Student: The target is a MORN repeat-containing protein from Stramenopiles.

Target sequence: MGKSKKEPEPEIEPEVEPEPEPEPEPEPVLQRGTGTFTFSDGSTYVGEWSELSPSPKIKSGQGTFKSGPESYTGTWENDMMNGQGTQTFATGATYTGSFENNLYSGEGIYTWPDKCTYEGGWKDSKMHGFGVYKDGEGVEFKGQFFNGKYNNGRAFVSLR

Starting minibinder sequence: MSEEIVEHAFEVLREELAKYGYTVELKKEDVEQKSPTKWVAKGYAIKNGKRMPLTVIMLYAPELKVLYVIARSPDIDLRIEIIDMESPEEQQ

The predicted pose of the binder on its target:
């Protein structure tokens, strides 16, 4: 409520009200800020937002979204996870890396609850391109990973 | 529940290795569950009458609904991604 106090009210221009009827603003005004938001399902967002009036505020910039034990901390664009971030699931699994429109894309590390990891390429939230799987027992698999569907899986077979 | 995950992985693995002339010997009783989302099986791959040890690692990412199957032997380096994998309960 008092956030506008930082800008002094420079003058009381009576012209504000008698100005020629302001036509609907021909150009939307982009505004940015930070805030804490609680949604009806109990989830929260703490972070940066943008607002292109008359549209409502959207997540944009750095922020943390929480829904129960699950969370995302990182960059947002257009209400979507986009850029670098870390997502944590209720199981304790995590993903840290690049996101594109809510999906894992680019480079990232997925960590299973037992601390095994895959580090490498991602596309549409699936392992893709070169990557390395590691577990705590010293097992390590390197190579190309493909996204596919059930019955349409892809494989590399190397003969020695 | 985890039995269905293993059976799906074995089915996919057998189909893929058959394309290269391998027969796979894997038994469900030889599967060891390492965590709620990880299973390891040891068995054999057979080609031209030659038997070689085969290790299969199955990794389920329930948040992504993806089962990964990794098979390794001296002569085989196979990686498979299974997408849209339902939970074992949903497949029964």
């Amino acid at each position: 409520m008092g956030k506008s106090k930082k800008e002094p009210e420079p003058e009381i221009e009576p012209e504000v009200e008698p100005e020629p009827e302001p036509e609907p603003e021909p150009e939307p005004v982009l505004q940015r800020g930070t805030g804490t938001f609680t949604f009806s399902d109990g989830s929260t967002y703490v972070g940066e937002w943008s607002e292109l009036s008359p549209s409502p505020k959207i997540k944009s910039g750095q922020g943390t979204f929480k829904s129960g034990p699950e969370s995302y901390t990182g960059t947002w664009e257009n209400d979507m996870m986009n850029g670098q971030g870390t997502q944590t699931f209720a199981t304790g699994a995590t993903y840290t890396g690049s996101f594109e429109n809510n999906l894992y894309s680019g480079e990232g590390i997925y960590t299973w609850p037992d601390k095994c990891t895959y580090e490498g390429g991602w596309k549409d939230s699936k392992m893709h391109g070169f990557g390395v799987y590691k577990d705590g027992e010293g097992v390590e698999f390197k190579g190309q990973f493909f996204n596919g569907k059930y019955n349409n899986g892809r494989a590399f077979v190397s003969l020695r | 529940m985890s039995e269905e995950i293993v059976e799906h992985a074995f089915e996919v693995l057998r189909e893929e290795l058959a394309k290269y002339g391998y027969t796979v010997e894997l038994k469900k009783e030889d599967v060891e569950q390492k965590s709620p989302t990880k299973w390891v099986a040891k068995g054999y791959a057979i080609k031209n009458g030659k038997r070689m040890p085969l290790t299969v690692i199955m990794l389920y990412a329930p948040e992504l609904k993806v089962l990964y199957v990794i098979a390794r032997s001296p002569d085989i380096d196979l990686r498979i991604e299974i997408i849209d994998m339902e939970s074992p309960e949903e497949q029964q």

All structures and binding effects discussed here are computed, not measured.

In the first trial, does the binder substitution E63F enhance binding?

Tutor: No, predicted binding is diminished. Position 63 lies in a binder loop, where an acidic side chain gives way to an aromatic one. Neither version can be placed reliably on the target, so contacts cannot explain the difference. The starting design stays.

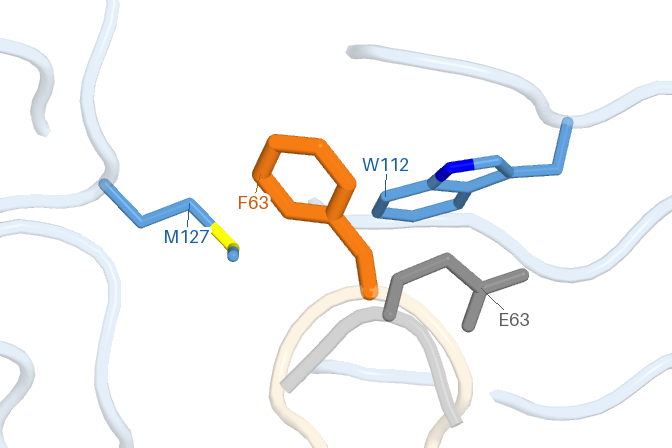
E63F near target Trp112 and Met127, with the old binder overlaid on the new pose, the old side chain gray, the new one orange and target residues blue. In every panel, a dashed line is a polar contact in that particular model; some don't hold up in repeat predictions, and the text doesn't count them.

Student: How about E81Q: better binder, worse binder, or equivalent?

Tutor: A far better binder, by prediction. With Glu81 in its seventh strand, the binder has no dependable placement. Gln81 rests against target Met127 and hydrogen-bonds to its backbone. Glutamine is about the size of glutamate but is neutral and can donate hydrogen bonds, which may suit that backbone better. This becomes the best design so far.

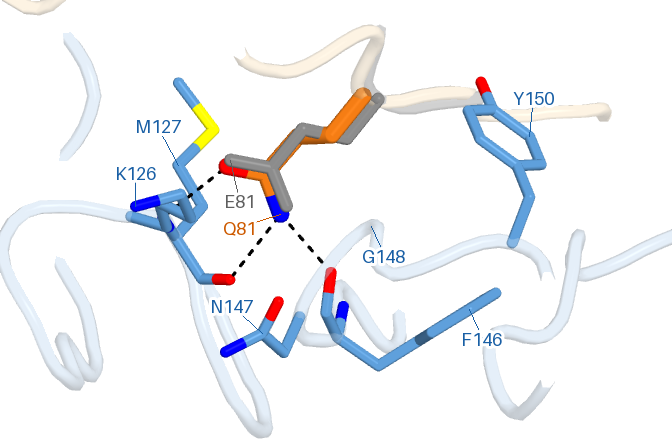
E81Q, with target residues including Lys126, Met127 and Tyr150.

Student: Is V66S+R79W deleterious to binding?

Tutor: No, it is predicted to be advantageous. In the binder's seventh strand, Arg79 touches target Phe145 and hydrogen-bonds to the backbone of target Lys142. Trp79 instead lies against target Tyr118, Tyr133, Phe141 and Phe145. In the sixth strand, Val66 only grazes target Lys126, and Ser66 makes no lasting contact. Binder Lys38 also loses its salt bridge to target Asp135.

A broad indole ring meeting an aromatic cluster is a plausible reason for the gain, but this trial cannot separate the two substitutions. Both are carried forward.

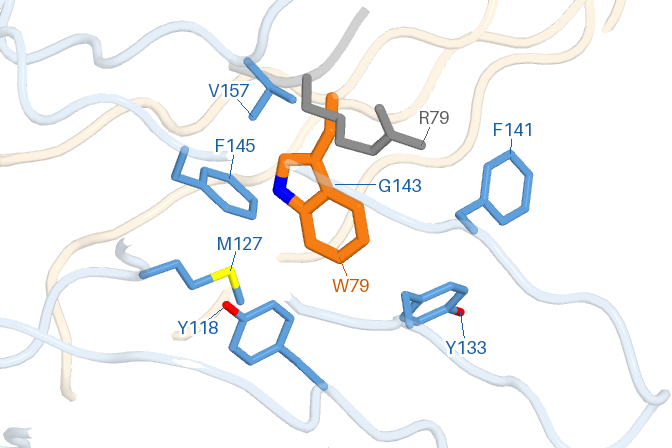
R79W, with target residues including Tyr118, Tyr133, Phe141 and Phe145.

Student: Is binding enhanced by A61D?

Tutor: No, modelled binding is greatly diminished. Ala61, in the binder's fifth strand, sits against target Tyr110, whereas the Asp61 variant has no reliable docking position. Pressing a larger, charged group against that ring probably costs both space and hydration. Ala61 stays.

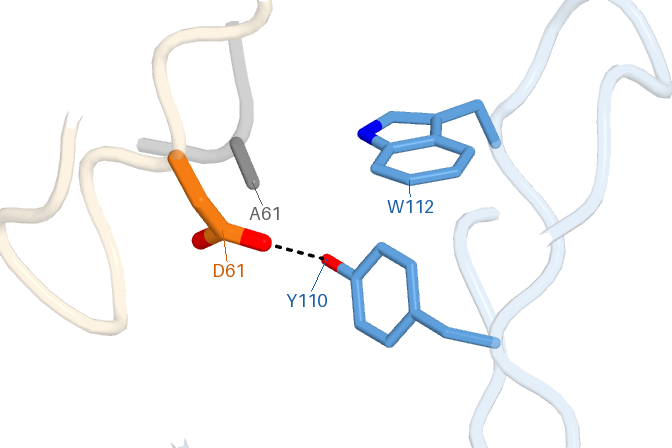
A61D, with target Tyr110 and Trp112.

Student: Does Q81E make a better, worse or equivalent binder?

Tutor: A worse one, as computed. Binder Gln81 now contacts target Lys126, Met127, Phe145 and Ala155, bonding to the Met127 backbone and pairing its own backbone with that of Ala155. Glu81 trades these for a backbone hydrogen bond and a salt bridge with target Arg154.

Elsewhere, contacts appear, including the salt bridge from binder Lys38 to target Asp135, while binder Ile57 and Leu78 lose target Phe141 and Leu159, respectively. The added charge pairs apparently do not replace what glutamine provides, and Gln81 is kept.

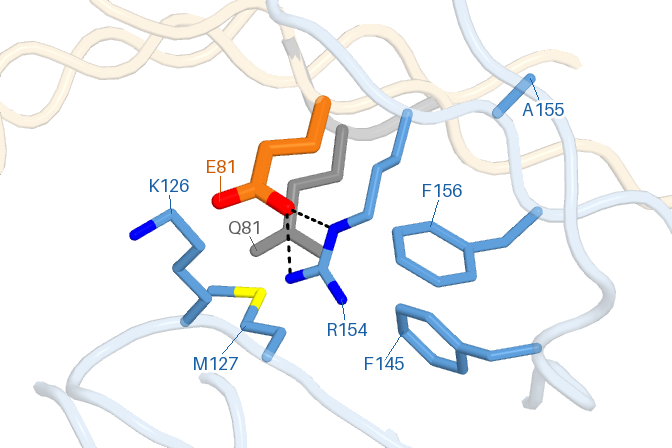
Q81E, with target residues including Met127, Arg154 and Ala155.

Student: Is Q81W deleterious?

Tutor: Yes, severely so in the predictions. Binder Trp81 lies against target Ala155 and Val157, without glutamine's hydrogen bonds. Some contacts form elsewhere, such as a hydrogen bond from binder Ser66 to target Lys126, but binder Trp79 loses target Phe141 and Phe145. The bulky ring may not fit where glutamine does, and it seems to disturb neighbouring packing too. It is not retained.

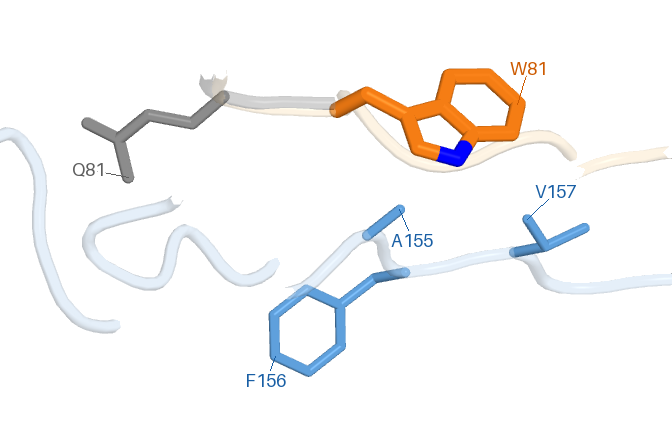
Q81W, with target Ala155, Phe156 and Val157 and the old binder overlaid on the new pose.

Student: Does K19W enhance binding?

Tutor: No, binding is expected to diminish. Neither lysine nor tryptophan at this site in the binder's first helix keeps a contact with the target. Binder Leu78 loses target Leu159, and binder Ile83 loses target Gly153, so the effect may be indirect, though the contacts give no clear cause. Lys19 stays.

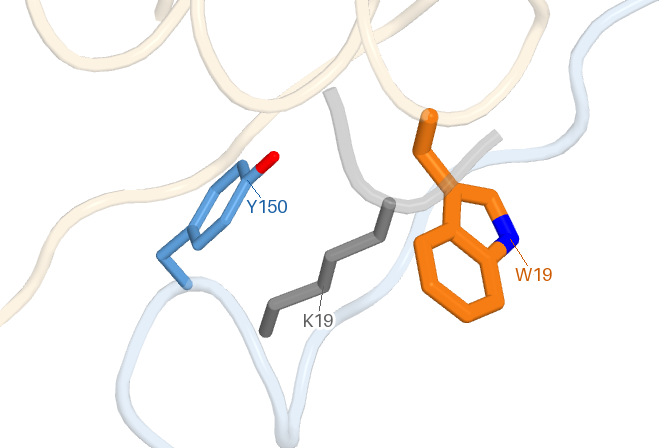
K19W, with target Tyr150.

Student: How does Q81F compare: better, worse or equivalent?

Tutor: It is a worse binder in the model. Binder Phe81 touches target Val157 in place of glutamine's contacts around target Met127, and binder Leu78 and Ile83 again lose target Leu159 and Gly153. A phenyl ring cannot make the amide's hydrogen bond. Since glutamate and tryptophan also fall short, the site appears to prefer a neutral, polar side chain of modest size. Gln81 remains.

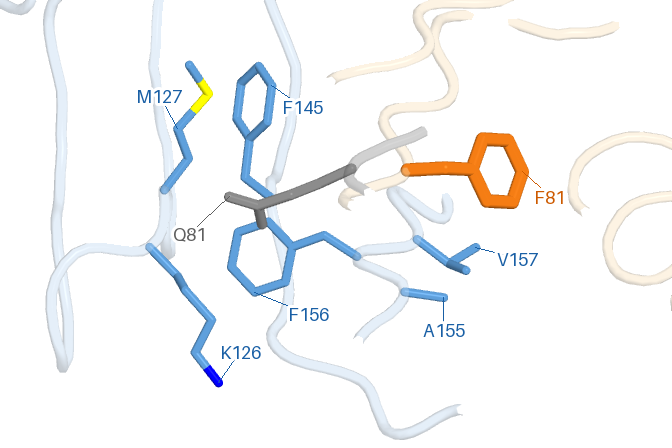
Q81F, with target residues including Met127, Phe145 and Val157.

Student: Is Y68L deleterious to binding?

Tutor: No, it is predicted to be highly advantageous. In the binder's sixth strand, Tyr68 contacts target Trp112 and Met127. Leu68 keeps Met127 and exchanges Trp112 for Phe145. The smaller, branched, wholly nonpolar side chain may fit this hydrophobic patch more closely.

Binder Glu16 also gains a salt bridge to target Arg154, although the like charge of binder Lys19 comes near that arginine, and binder Ser35 gains a hydrogen bond to target Asp114. Binder Ile70 and Leu78 lose target Phe141 and Leu159, so the Leu78 contact seems dispensable. Y68L joins the best design so far.

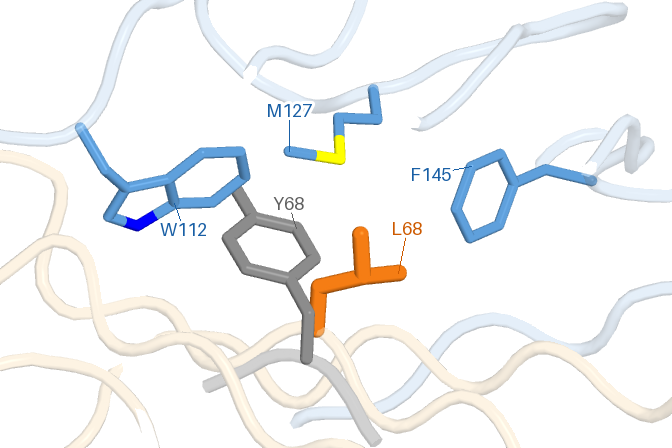
Y68L, with target Trp112, Met127 and Phe145.

Student: Is binding enhanced by Y20E?

Tutor: No, computed binding is essentially unaltered. Tyr20, in the binder's first helix, leans on target Phe156 and Leu159, while Glu20 has no persistent partner on the target. That packing seems to add little overall. With nothing gained, Tyr20 stays.

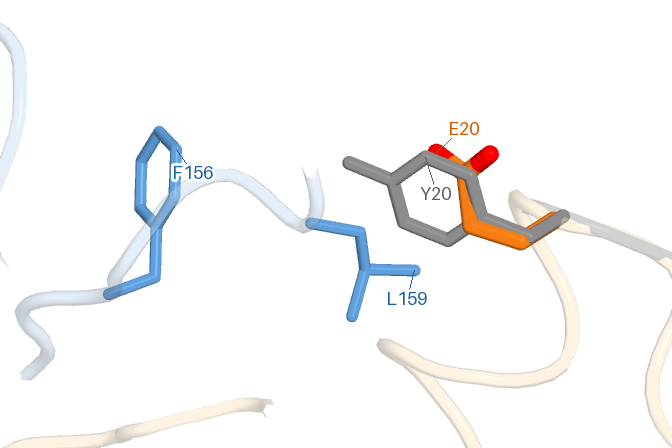
Y20E, with target Phe156 and Leu159.

Student: Evaluate K38V+E63R: better binder, worse binder, or equivalent?

Tutor: A far worse binder, by prediction. In the binder's third strand, Lys38 touches target Cys116 and hydrogen-bonds to target Tyr133, whereas Val38 merely brushes target Glu137. Binder Glu63 rests on target Phe89 and hydrogen-bonds to target Thr91 and Tyr110. Arg63 instead contacts target Trp112, hydrogen-bonds to Tyr133 and forms a salt bridge with Asp114.

The binder shifts on the target, and its Ser35 loses target Asp114. The new contacts may therefore reflect a poorer placement, but neither substitution can be blamed alone. Both are dropped.

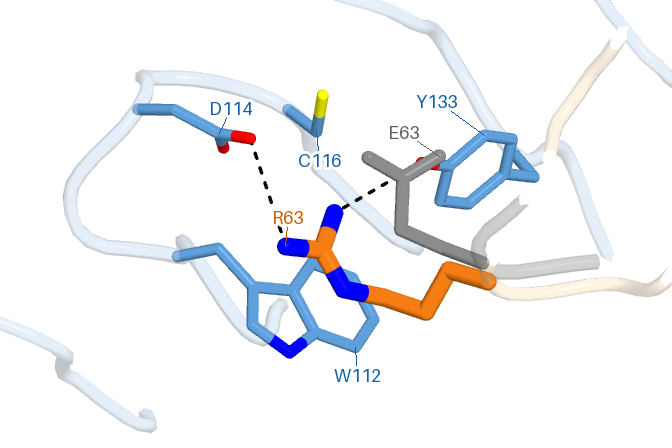
E63R, with target Trp112, Asp114, Cys116 and Tyr133 and the old binder overlaid on the new pose.

Student: Is E63W deleterious?

Tutor: Yes, it is strongly deleterious to modelled binding. Binder Trp63 still touches target Phe89 but lacks glutamate's hydrogen bonds to target Thr91 and Tyr110. Binder Glu16 and Ser35 also lose their polar links to target Arg154 and Asp114. The two target hydroxyls probably favor a carboxylate acceptor, which phenylalanine, arginine and tryptophan all lack. Glu63 is kept.

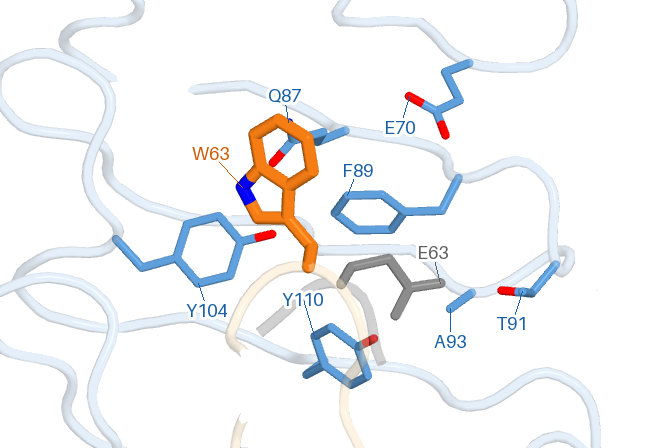
E63W, with target residues including Phe89, Thr91 and Tyr110.

Student: Does Y60E+R72I enhance binding?

Tutor: No, predicted binding is diminished. Position 60, in the binder's fifth strand, hydrogen-bonds through its backbone to target Trp112 with either side chain. Position 72, in the sixth strand, likewise touches target Phe141 before and after. Binder Ile83 loses target Tyr150, but the contacts do not show why the pair fares worse or which substitution is responsible. Neither is retained.

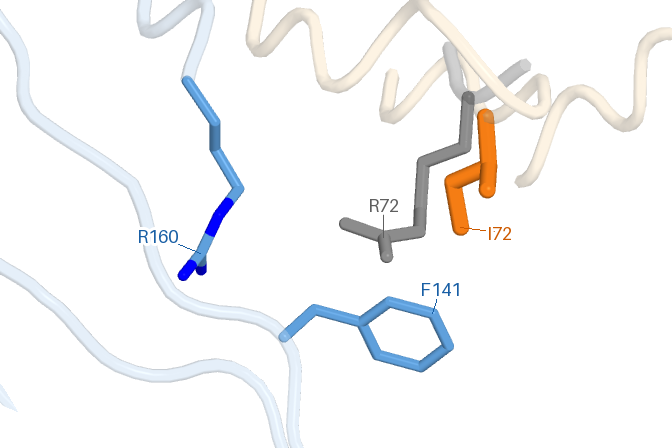
R72I, with target Phe141 and Arg160.

Student: Is the I76W variant better, worse or equivalent?

Tutor: Equivalent, as computed. Ile76, in the binder's seventh strand, touches target Leu159, while Trp76 finds no consistent contact. Binder Ile70 regains target Phe141, and binder Tyr20 and Ser35 lose their packing with target Leu159 and hydrogen bond to target Asp114, respectively. These changes are presumably minor or cancel out. Ile76 stays.

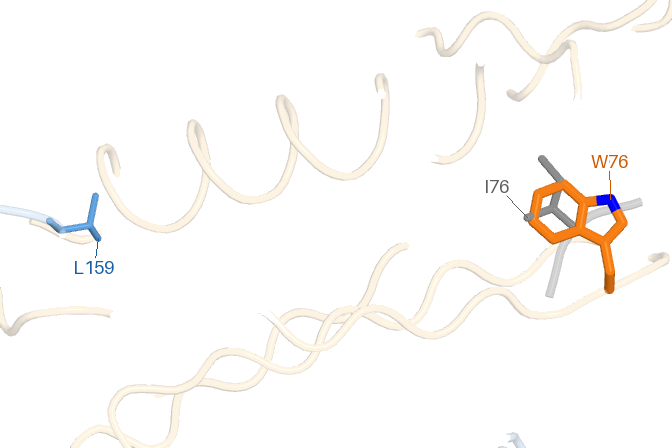
I76W, with target Leu159.

Student: Is W79Q deleterious to binding?

Tutor: Yes, it is expected to be deleterious. Binder Trp79 spans target Tyr118, Val132, Tyr133, Phe141, Lys142, Gly143, Phe145 and Val157, of which Gln79 keeps only Phe145. Binder Ile70 and Ile80 pick up some packing, but binder Ile57 loses target Tyr133, and binder Glu16 loses its salt bridge. This single substitution supports the idea that a large aromatic surface is valuable here. Trp79 remains.

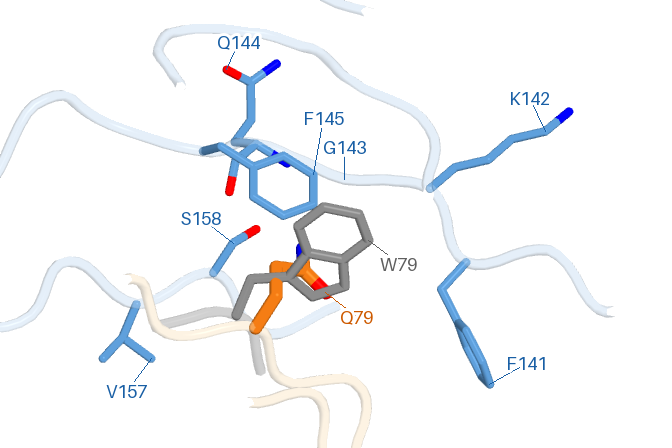
W79Q, with target residues including Phe141, Phe145 and Val157.

Student: Is binding enhanced by Y60F?

Tutor: No, it is essentially unaltered in the predictions. Binder Phe60 keeps the hydrogen bond to target Trp112, which uses the binder's backbone and needs no tyrosine hydroxyl. Binder Glu16 and Lys19 no longer engage target Arg154, and binder Tyr20 loses target Leu159, at little apparent net cost. Tyr60 stays.

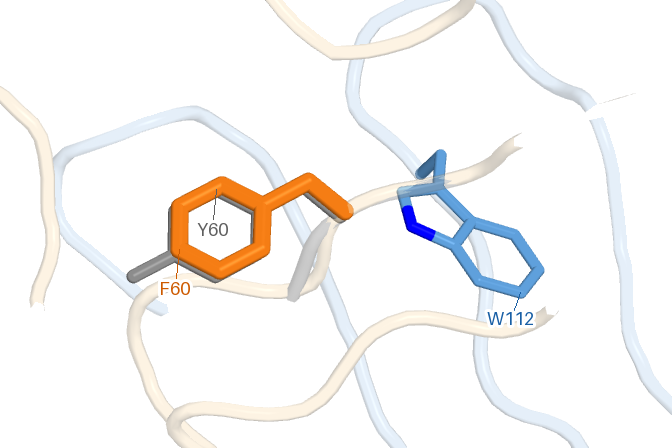
Y60F, with target Trp112.

Student: Which design is best overall?

Tutor: The one carrying V66S+Y68L+R79W+E81Q. It is predicted to bind far better than the start, and its interface is modelled with confidence.

Final sequence: MSEEIVEHAFEVLREELAKYGYTVELKKEDVEQKSPTKWVAKGYAIKNGKRMPLTVIMLYAPELKSLLVIARSPDIDLWIQIIDMESPEEQQ

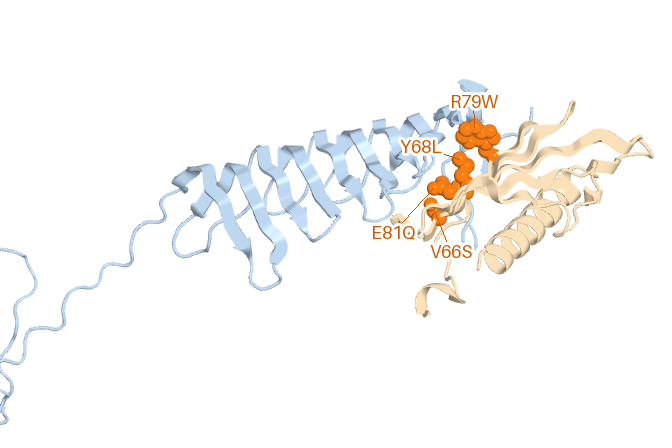
The whole final complex, with the target pale blue, the binder pale orange and the side chains that differ from the start as orange spheres.

Student: What does this target want from a binder?

Tutor: The predictions favor strands that cover its aromatic surface with well-fitted nonpolar side chains, supported by specific hydrogen bonds. Binder position 79 suits a large aromatic such as tryptophan, against target Tyr118, Tyr133, Phe141 and Phe145. Position 68 does better with leucine than tyrosine, beside target Met127 and Phe145. Position 81 favors glutamine's neutral amide for the backbone of target Met127. Position 63 favors glutamate for target Thr91 and Tyr110, with a small alanine at binder position 61 against that same tyrosine.

They disfavor aspartate at binder position 61, aromatic rings at 63 or 81, glutamate at 81 and glutamine at 79. Binder positions 20 and 76 tolerate the substitutions tried, as does 60 when it stays aromatic. Extra salt bridges alone are no sign of better predicted binding, which seems to depend more on the fit of the central side chains.